# Designing a nanobody against a BON domain-containing protein

The target is a BON domain-containing protein from Chloroflexota: MIETKTTQSDIDIQAALRQVLTSAEYAPLTHDRRHVEIAVQDGVVTVSGHVKTPQTVLYLRNRAATIPGVKAVQIENLFDDETIRREVGKVIPYGVQVRVEYGTVILTGQIPQDTSVEELVKRVALVPGVHRVITTF

The starting nanobody, numbered sequentially along its chain: QVQLQESGGGLVQAGGSLRLSCAGSGRLSDYAALAWFRQAPGKEREFVSSIDNLYGLTVYRDSVKGRFTIARDNAANAVYLQMNSLKPEDTAVYYCAAIAEKTSRAYWGQGTQVTVSS

Co-folded model of the target and the binder:
């Protein structure tokens, strides 16, 4: 078995990405960076976590792709609250309001009399990127 | 692999405007995103702007937001960077990049020099 090992090139890529996350280049990262994780293995960058908007997802992918030594960038586990809110909106009943904070979905308002809160929470939790569902019901 | 060629650079006075163009040897609409970067002597290449090809979402470096506009023209197979209110700090070689859909790998043009005099 060959165990994966961090190379010096991977260390350099990670350092460059930390500089991107903390730079003044793109202001939305000032708050969002606390919810983002980066892993580098054999020149493949994996960016995961939560940001507020799809523009920030695209910025991170495109920016990482340009760092010397990067061979690929994987973002399938990087989510944005705007998209999550939209997708959650498709699976909730009328009268329910949605707010999303870095993958935490907060459901408020009123549900139909015959709606199971447990089944609603399960449906919402299936939306990609949902960490947690909180209801006021 | 796509080959990219920038054009439209030159010398301009501060406050002036330039429009950069980037043409591709293959269909640029097949890429996930198109982007502009720039590099001044002795500095690292830095992000300027990008446009997502599927939804057209744009992203800008903060220092150029409101002054620069990225636009794509699929019929011309090109991406443009309209640069207004230019400052000496914008002086750099400007590079076009195409970001591959599956790998997100970047393919680069050769660059065009933009020089902004005070």
């Amino acid at each position: 078995m060959i165990e994966t090992k961090t190379t010096q090139s991977d260390i350099d890529i990670q350092a460059a990405l930390r500089q991107v996350l903390t730079s003044a280049e793109y202001a939305p990262l000032t708050h969002d960076r606390r919810h983002v994780e980066i892993a580098v293995q054999d020149g493949v960058v994996t960016v995961s976590g939560h940001v507020k908007t799809p523009q920030t997802v695209l910025y991170l992918r495109n920016r990482a792709a340009t760092i010397p030594g990067v061979k690929a960038v994987q973002i399938e586990n990087l989510f944005d609250d705007e998209t999550i809110r939209r997708e959650v909106g498709k699976v909730i009943p009328y009268g329910v309001q949605v707010r999303v904070e870095y993958g935490t979905v907060i459901l408020t308002g009123q549900i139909p009399q015959d709606t199971s809160v447990e089944e609603l929470v399960k449906r919402v939790a299936l939306v990609p990127g949902v960490h947690r569902v909180i209801t006021t019901f | 692999q796509v080959q990219l060629q920038e054009s439209g650079g030159g010398l301009v006075q501060a406050g002036g405007s330039l429009r950069l163009s980037c043409a591709g040897s293959g269909r640029l609409s097949d890429y996930a995103a198109l982007a502009w970067f720039r590099q001044a002597p002795g500095k690292e290449r830095e992000f300027v702007s990008s446009i997502d090809n599927l939804y057209g979402l744009t992203v800008y470096r903060d220092s150029v937001k409101g002054r620069f506009t990225i636009a794509r023209d699929n019929a011309a197979n090109a991406v443009y960077l309209q640069m207004n209110s230019l400052k000496p700090e914008d002086t750099a070689v400007y590079y076009c990049a195409a970001i591959a859909e599956k790998t997100s790998r970047a393919y680069w043009g050769q660059g065009t020099q933009v020089t902004v005099s005070s």

All structures and binding effects described here come from computation rather than measurement.

## 1. Serine 50 to alanine

Problem: Ser50, in the nanobody's CDR2 loop, hydrogen-bonds to Asn62 on a target helix. What happens when alanine takes its place?

Solution: Predicted binding is stronger, and this mutant becomes the running best. Ala50 rests against target Leu58 and Asn62, where a nonpolar group may fit better than a hydroxyl. Elsewhere, nanobody Ser104 and the Glu101 backbone gain hydrogen bonds to target Arg61, while Phe37 loses contact with target Arg63.

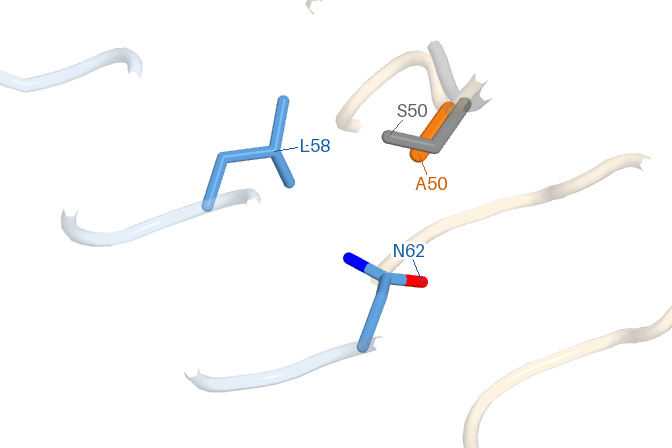
Serine 50 to alanine, with the old side chain in gray, the new one in orange, and target Leu58 and Asn62 in blue. In every panel, a dashed line is a polar contact in that particular model; the text goes by what most predictions agree on, which may be fewer bonds.

## 2. Lysine 102 to arginine

Problem: Lys102, in the nanobody's CDR3, has no lasting contact with the target. Does arginine make a difference?

Solution: The substitution is predicted to be tolerated, without gain, and is not kept. Arg102 also finds no steady partner, which probably explains the indifference.

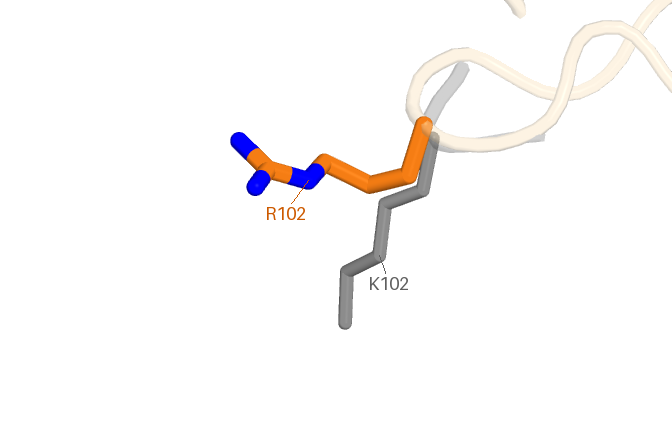
Lysine 102 to arginine, with no target residue near enough to draw.

## 3. Isoleucine 99 to leucine and glutamate 101 to arginine

Problem: In CDR3, Ile99 lies against target Ala65, and the Glu101 backbone hydrogen-bonds to target Arg61. How does changing both residues play out?

Solution: The double mutant is a better predicted binder and becomes the running best. Leu99 reaches target Arg61 and Asn62 as well as Ala65, and Arg101 keeps the backbone bond. Leucine's different branching may suit the helix surface, but neither substitution can be credited alone.

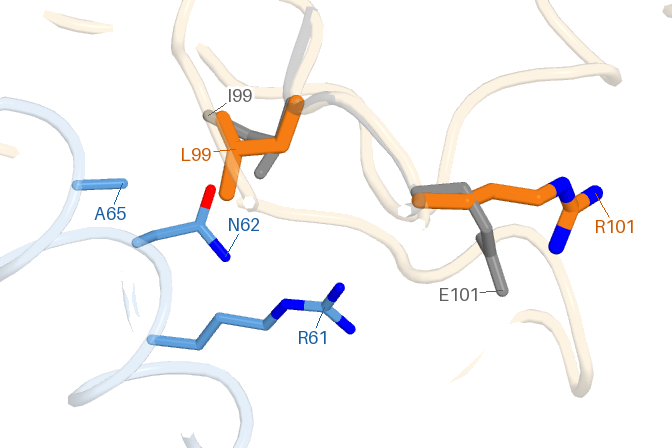
Isoleucine 99 to leucine and glutamate 101 to arginine, beside target Arg61, Asn62 and Ala65.

## 4. Arginine 101 to phenylalanine and arginine 105 to lysine

Problem: Nanobody Arg101 bonds to target Arg61 through its backbone, while Arg105, also in CDR3, only grazes target Lys71. What does this pair of substitutions do?

Solution: Predicted binding is weaker, so both are dropped. Phe101 retains the backbone bond and Lys105 still grazes target Lys71. The contacts do not explain the loss or show which substitution causes it.

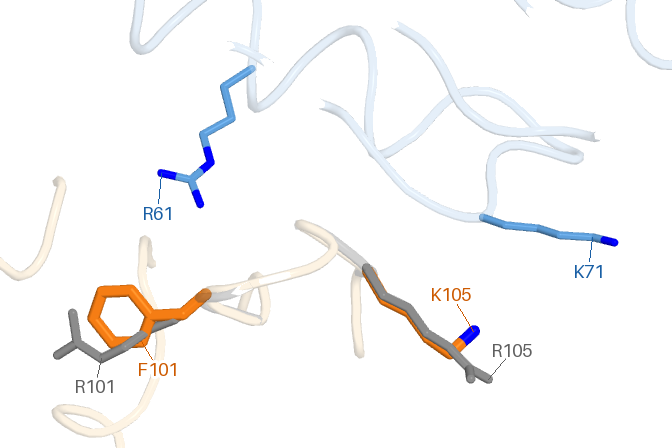
Arginine 101 to phenylalanine and arginine 105 to lysine, with target Arg61 and Lys71.

## 5. Leucine 57 to isoleucine

Problem: Leu57 in CDR2 sits against Pro54, Gln55 and Leu58 of the target helix. How does its isomer compare?

Solution: Predicted binding is about the same, and the running best keeps leucine. Ile57 holds on to target Pro54 and Gln55 but loses Leu58. A similar hydrophobic side chain apparently covers enough of this patch.

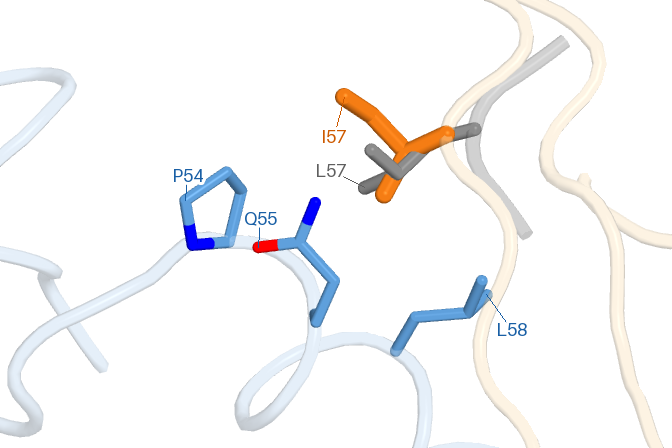
Leucine 57 to isoleucine, beside target Pro54, Gln55 and Leu58.

## 6. Arginine 105 to tyrosine

Problem: Nanobody Arg105 makes only glancing contact with Lys71, in a target loop. What follows from putting an aromatic ring here?

Solution: The substitution is predicted to be severely damaging and is discarded. The mutant cannot be placed on the target with confidence, so no new contacts can be read. Arginine's faint contact does not account for so large an effect.

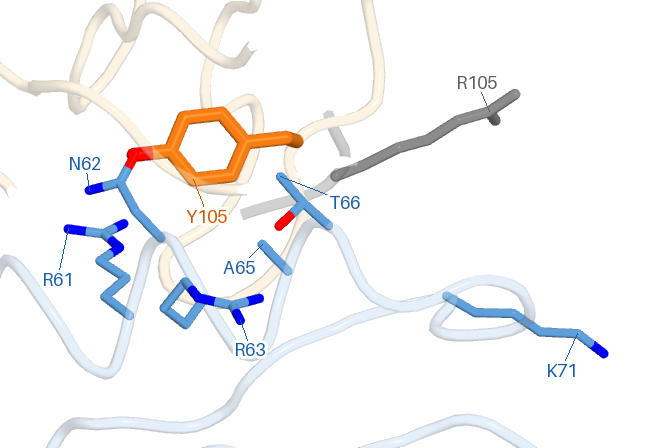
Arginine 105 to tyrosine, laid onto the earlier design's pose, with target Lys71 and helix residues including Arg61, Ala65 and Thr66.

## 7. Leucine 99 to glutamine

Problem: Nanobody Leu99 nestles against target Arg61, Asn62 and Ala65. How does a polar side chain of similar size fare?

Solution: Predicted binding is far weaker, and Leu99 stays. No reliable binding arrangement emerges for the mutant. A plausible reason is that the site needs hydrophobic packing, whereas a buried amide gives up water and requires hydrogen-bond partners in return.

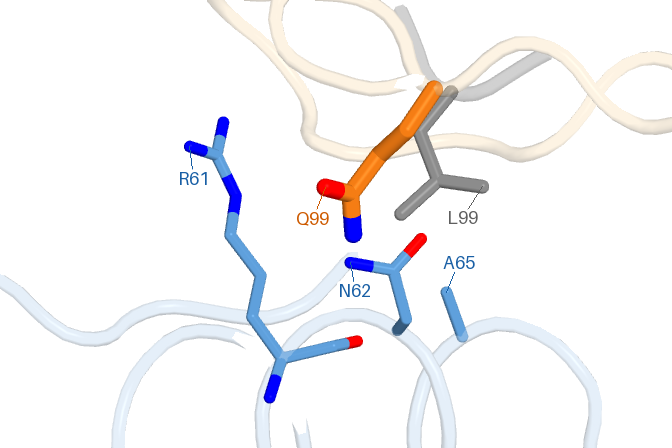
Leucine 99 to glutamine, with target Arg61, Asn62 and Ala65.

## 8. Lysine 102 to arginine

Problem: Nanobody Lys102 still lacks a steady target partner, but Leu99 and Arg101 now lie nearby in its loop. What does arginine do in this setting?

Solution: Once again predicted binding is essentially unchanged, and lysine remains. Arg102 forms no lasting contact, so the choice between these two positive residues seems to matter little.

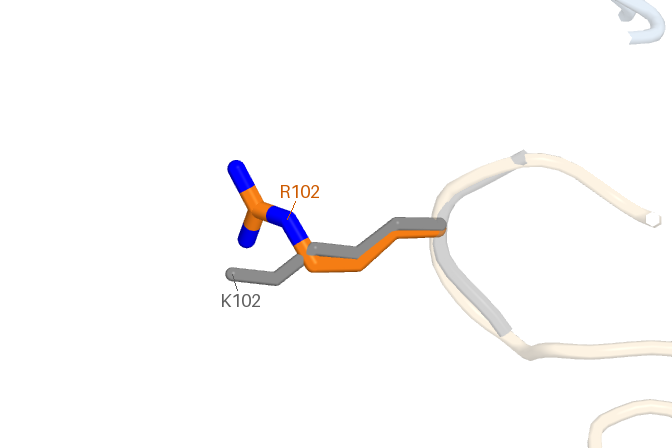
Lysine 102 to arginine, with no target residue within drawing range.

## 9. Alanine 32 to methionine

Problem: Ala32, in CDR1, just brushes target Arg61. What is the effect of a longer side chain?

Solution: The substitution is predicted to be neutral and is not carried forward. Met32 leans on target Arg61, as nanobody Ser104 now does too, but the Arg101 backbone loses its hydrogen bond to that residue. The gains and the loss may cancel.

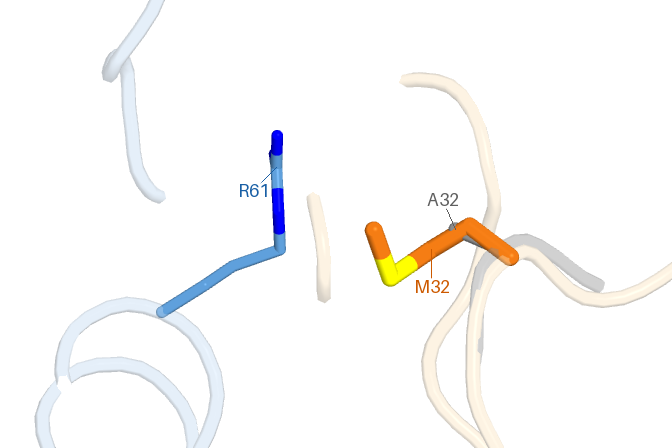
Alanine 32 to methionine, next to target Arg61.

## 10. Serine 104 to aspartate

Problem: Ser104 in CDR3 hydrogen-bonds to target Arg61 and lies against Val73, on a target strand. How does a negative charge perform here?

Solution: This mutant is a poorer predicted binder, so serine is retained. Asp104 forms a salt bridge with target Arg61 and touches Val73, but the backbone bond from nanobody Arg101 to Arg61 disappears. The salt bridge may not repay that loss and the cost of partly burying a charge.

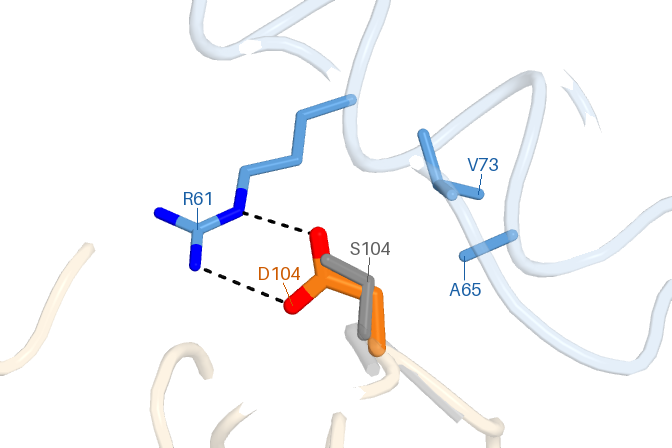
Serine 104 to aspartate, with target Arg61, Ala65 and Val73.

## 11. Serine 104 to arginine

Problem: Nanobody Ser104 contacts target Arg61 and Val73 with a very short side chain. What if it becomes long and positively charged?

Solution: Predicted binding stays about level, and the running best stands. However, the nanobody is modelled in a different pose, where Arg104 forms a salt bridge with target Asp80 and hydrogen-bonds to Thr83 and the Leu78 backbone. The tie therefore does not show that arginine fits the original site, where target Arg61 might repel it.

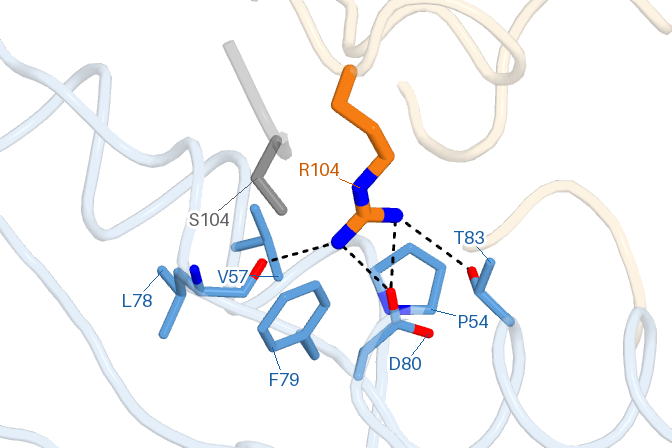
Serine 104 to arginine, with the earlier nanobody laid onto the mutant's pose, near target residues including Leu78, Asp80 and Thr83.

## 12. Alanine 106 to serine

Problem: Ala106 in CDR3 lightly touches target Ala65 and Thr66. What does adding a hydroxyl do?

Solution: Predicted binding becomes much weaker, and the mutant is set aside. Ser106 makes the same light contacts, but nanobody Arg101 loses its backbone bond to target Arg61, Thr103 leaves target Ala72, and Phe47 leaves target Arg63. Nanobody Asp62 gains packing on target Ala27. The hydroxyl may unsettle CDR3, though the local contacts do not explain the size of the drop.

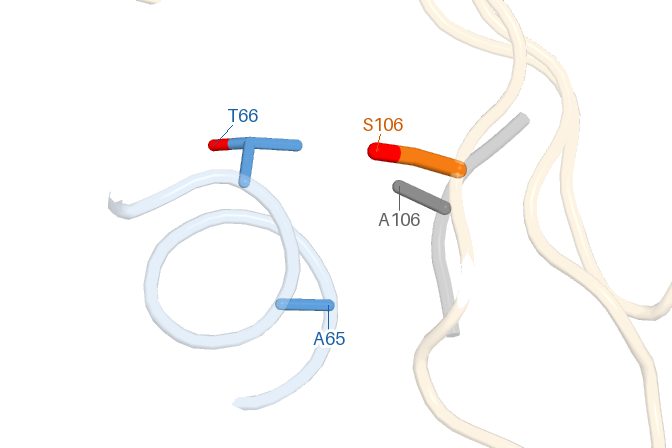
Alanine 106 to serine, beside target Ala65 and Thr66.

## 13. Serine 104 to glycine

Problem: Nanobody Ser104 offers a hydrogen bond to target Arg61 and a contact with Val73. How does the design respond to having no side chain here?

Solution: The substitution is predicted to be damaging and is not adopted. Gly104 loses both interactions and merely skims target Arg61 and Ala65. With the aspartate result, this suggests that a small, neutral hydrogen-bonding group suits the original pose.

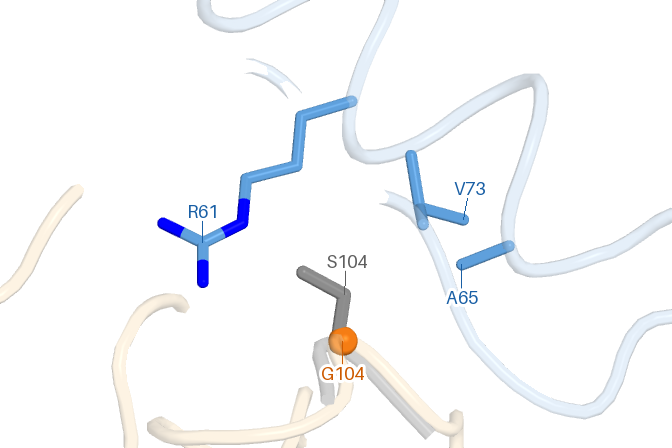
Serine 104 to glycine, with target Arg61, Ala65 and Val73.

## 14. Arginine 101 to lysine

Problem: Nanobody Arg101 hydrogen-bonds through its backbone to target Arg61. How does lysine compare?

Solution: Lysine is predicted to be tolerated but offers no advantage, so arginine stays. Lys101 makes the same backbone bond, as glutamate and phenylalanine did. Keeping both that bond and the positive charge probably leaves little to distinguish the two designs.

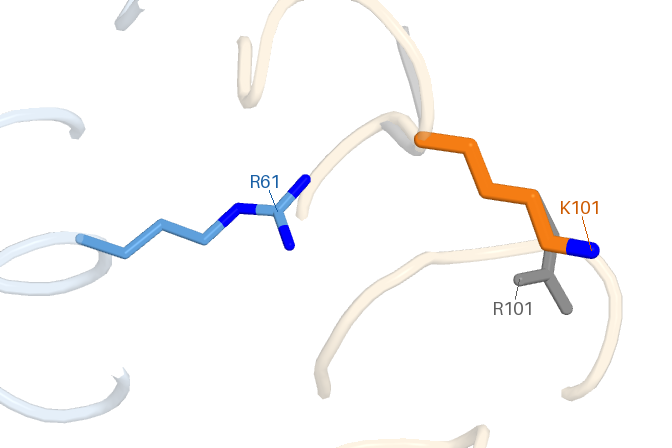
Arginine 101 to lysine, next to target Arg61.

## 15. Leucine 57 to arginine

Problem: Nanobody Leu57 covers target Pro54, Gln55 and Leu58. What comes of a charged residue at this position?

Solution: The result is a far poorer predicted binder, and leucine remains. Of the three contacts, Arg57 keeps only target Pro54, and its charge comes close to target Arg86. Lost packing and repulsion are the likely causes, consistent with uncharged isoleucine being tolerated.

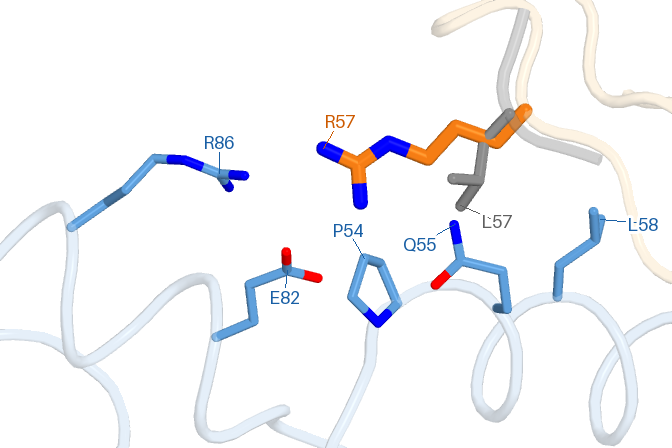
Leucine 57 to arginine, with target Pro54, Gln55, Leu58, Glu82 and Arg86.

## 16. Alanine 33 to serine

Problem: Ala33, in CDR1, scarcely reaches target Leu58 and Asn62. What does a hydroxyl do here?

Solution: The substitution is predicted to be advantageous and joins the running best. Ser33 hydrogen-bonds to target Asn62, the residue that Ser50 bonded to in the starting nanobody. The gain probably comes from giving this amide a polar partner while Ala50 keeps its packing.

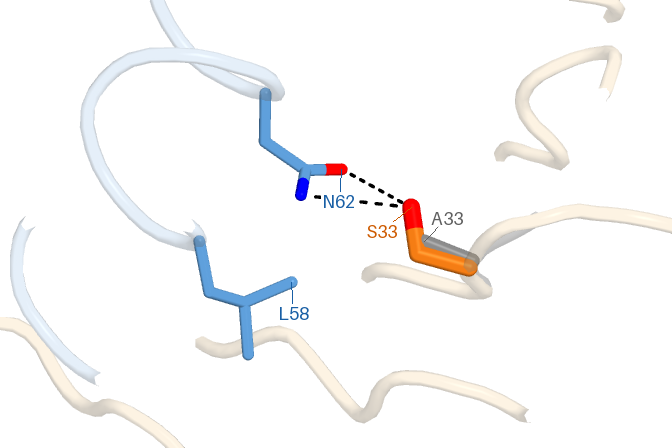
Alanine 33 to serine, beside target Leu58 and Asn62.

## 17. Leucine 99 to proline

Problem: Nanobody Leu99 spans target Arg61, Asn62 and Ala65. How does proline, with its rigid ring, compare?

Solution: Predicted binding is weaker, so the running best is unchanged. Pro99 touches target Thr66 instead. Nanobody Arg101 loses its bond to target Arg61, Thr103 leaves target Ala72, and Ala50 leaves target Leu58. Gains elsewhere, including a backbone bond from nanobody Phe47 to target Glu25, apparently fall short. Proline probably lacks leucine's reach and may reshape CDR3.

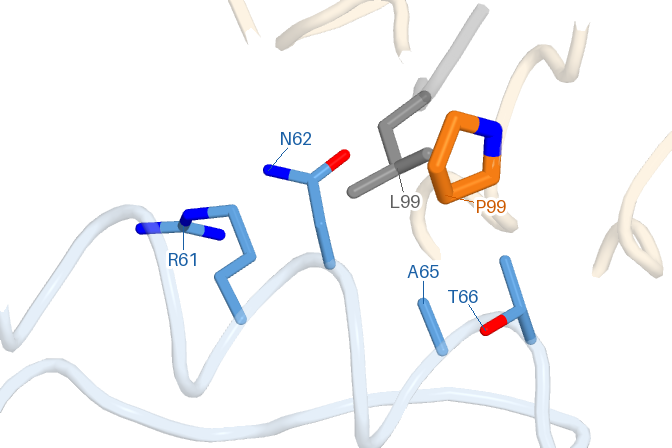
Leucine 99 to proline, with target Arg61, Asn62, Ala65 and Thr66.

## What this target wants from a binder

The best design overall is mutant 16, which carries Ser33, Ala50, Leu99 and Arg101. Its predicted binding is far stronger than the starting nanobody's, and its interface is modelled with confidence.

Its sequence: QVQLQESGGGLVQAGGSLRLSCAGSGRLSDYASLAWFRQAPGKEREFVSAIDNLYGLTVYRDSVKGRFTIARDNAANAVYLQMNSLKPEDTAVYYCAALARKTSRAYWGQGTQVTVSS

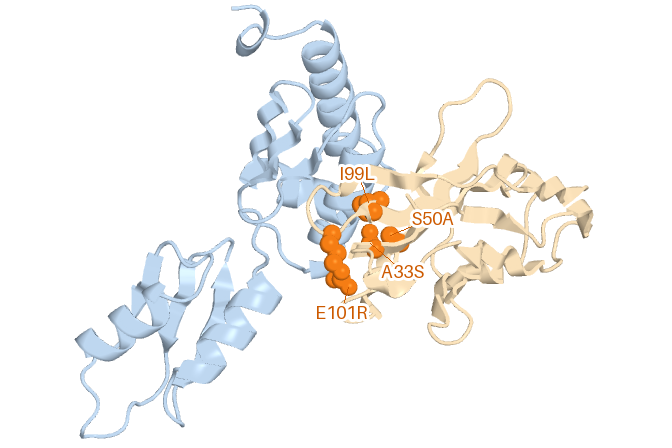
The final complex, with the target in pale blue, the nanobody in pale orange, and side chains that differ from the start as orange spheres.

The predictions favor hydrophobic coverage of the target helix from Pro54 to Thr66. On the nanobody, that means leucine or isoleucine at 57, alanine at 50 and leucine at 99. Nanobody Phe37, Phe47, Asp52, Val59 and Trp108 also lie against this helix, though none was varied.

Among polar contacts, the predictions favor small, neutral side chains: nanobody Ser33 for target Asn62, and Ser104 for target Arg61. Position 101 bonds through its backbone, with arginine and lysine faring alike. Two untested anchors flank the helix. The nanobody's Thr103 backbone pairs with that of target Val73, and its framework Arg61 and Asp62 hold the target loop from Glu25 to Ala27, including a salt bridge to Glu25.

In the nanobody, the predictions argue against arginine at 57, glutamine or proline at 99, and aspartate or glycine at 104. They also favor keeping Arg105 and Ala106, where tyrosine and serine respectively are predicted to be very damaging despite how little these positions touch the target.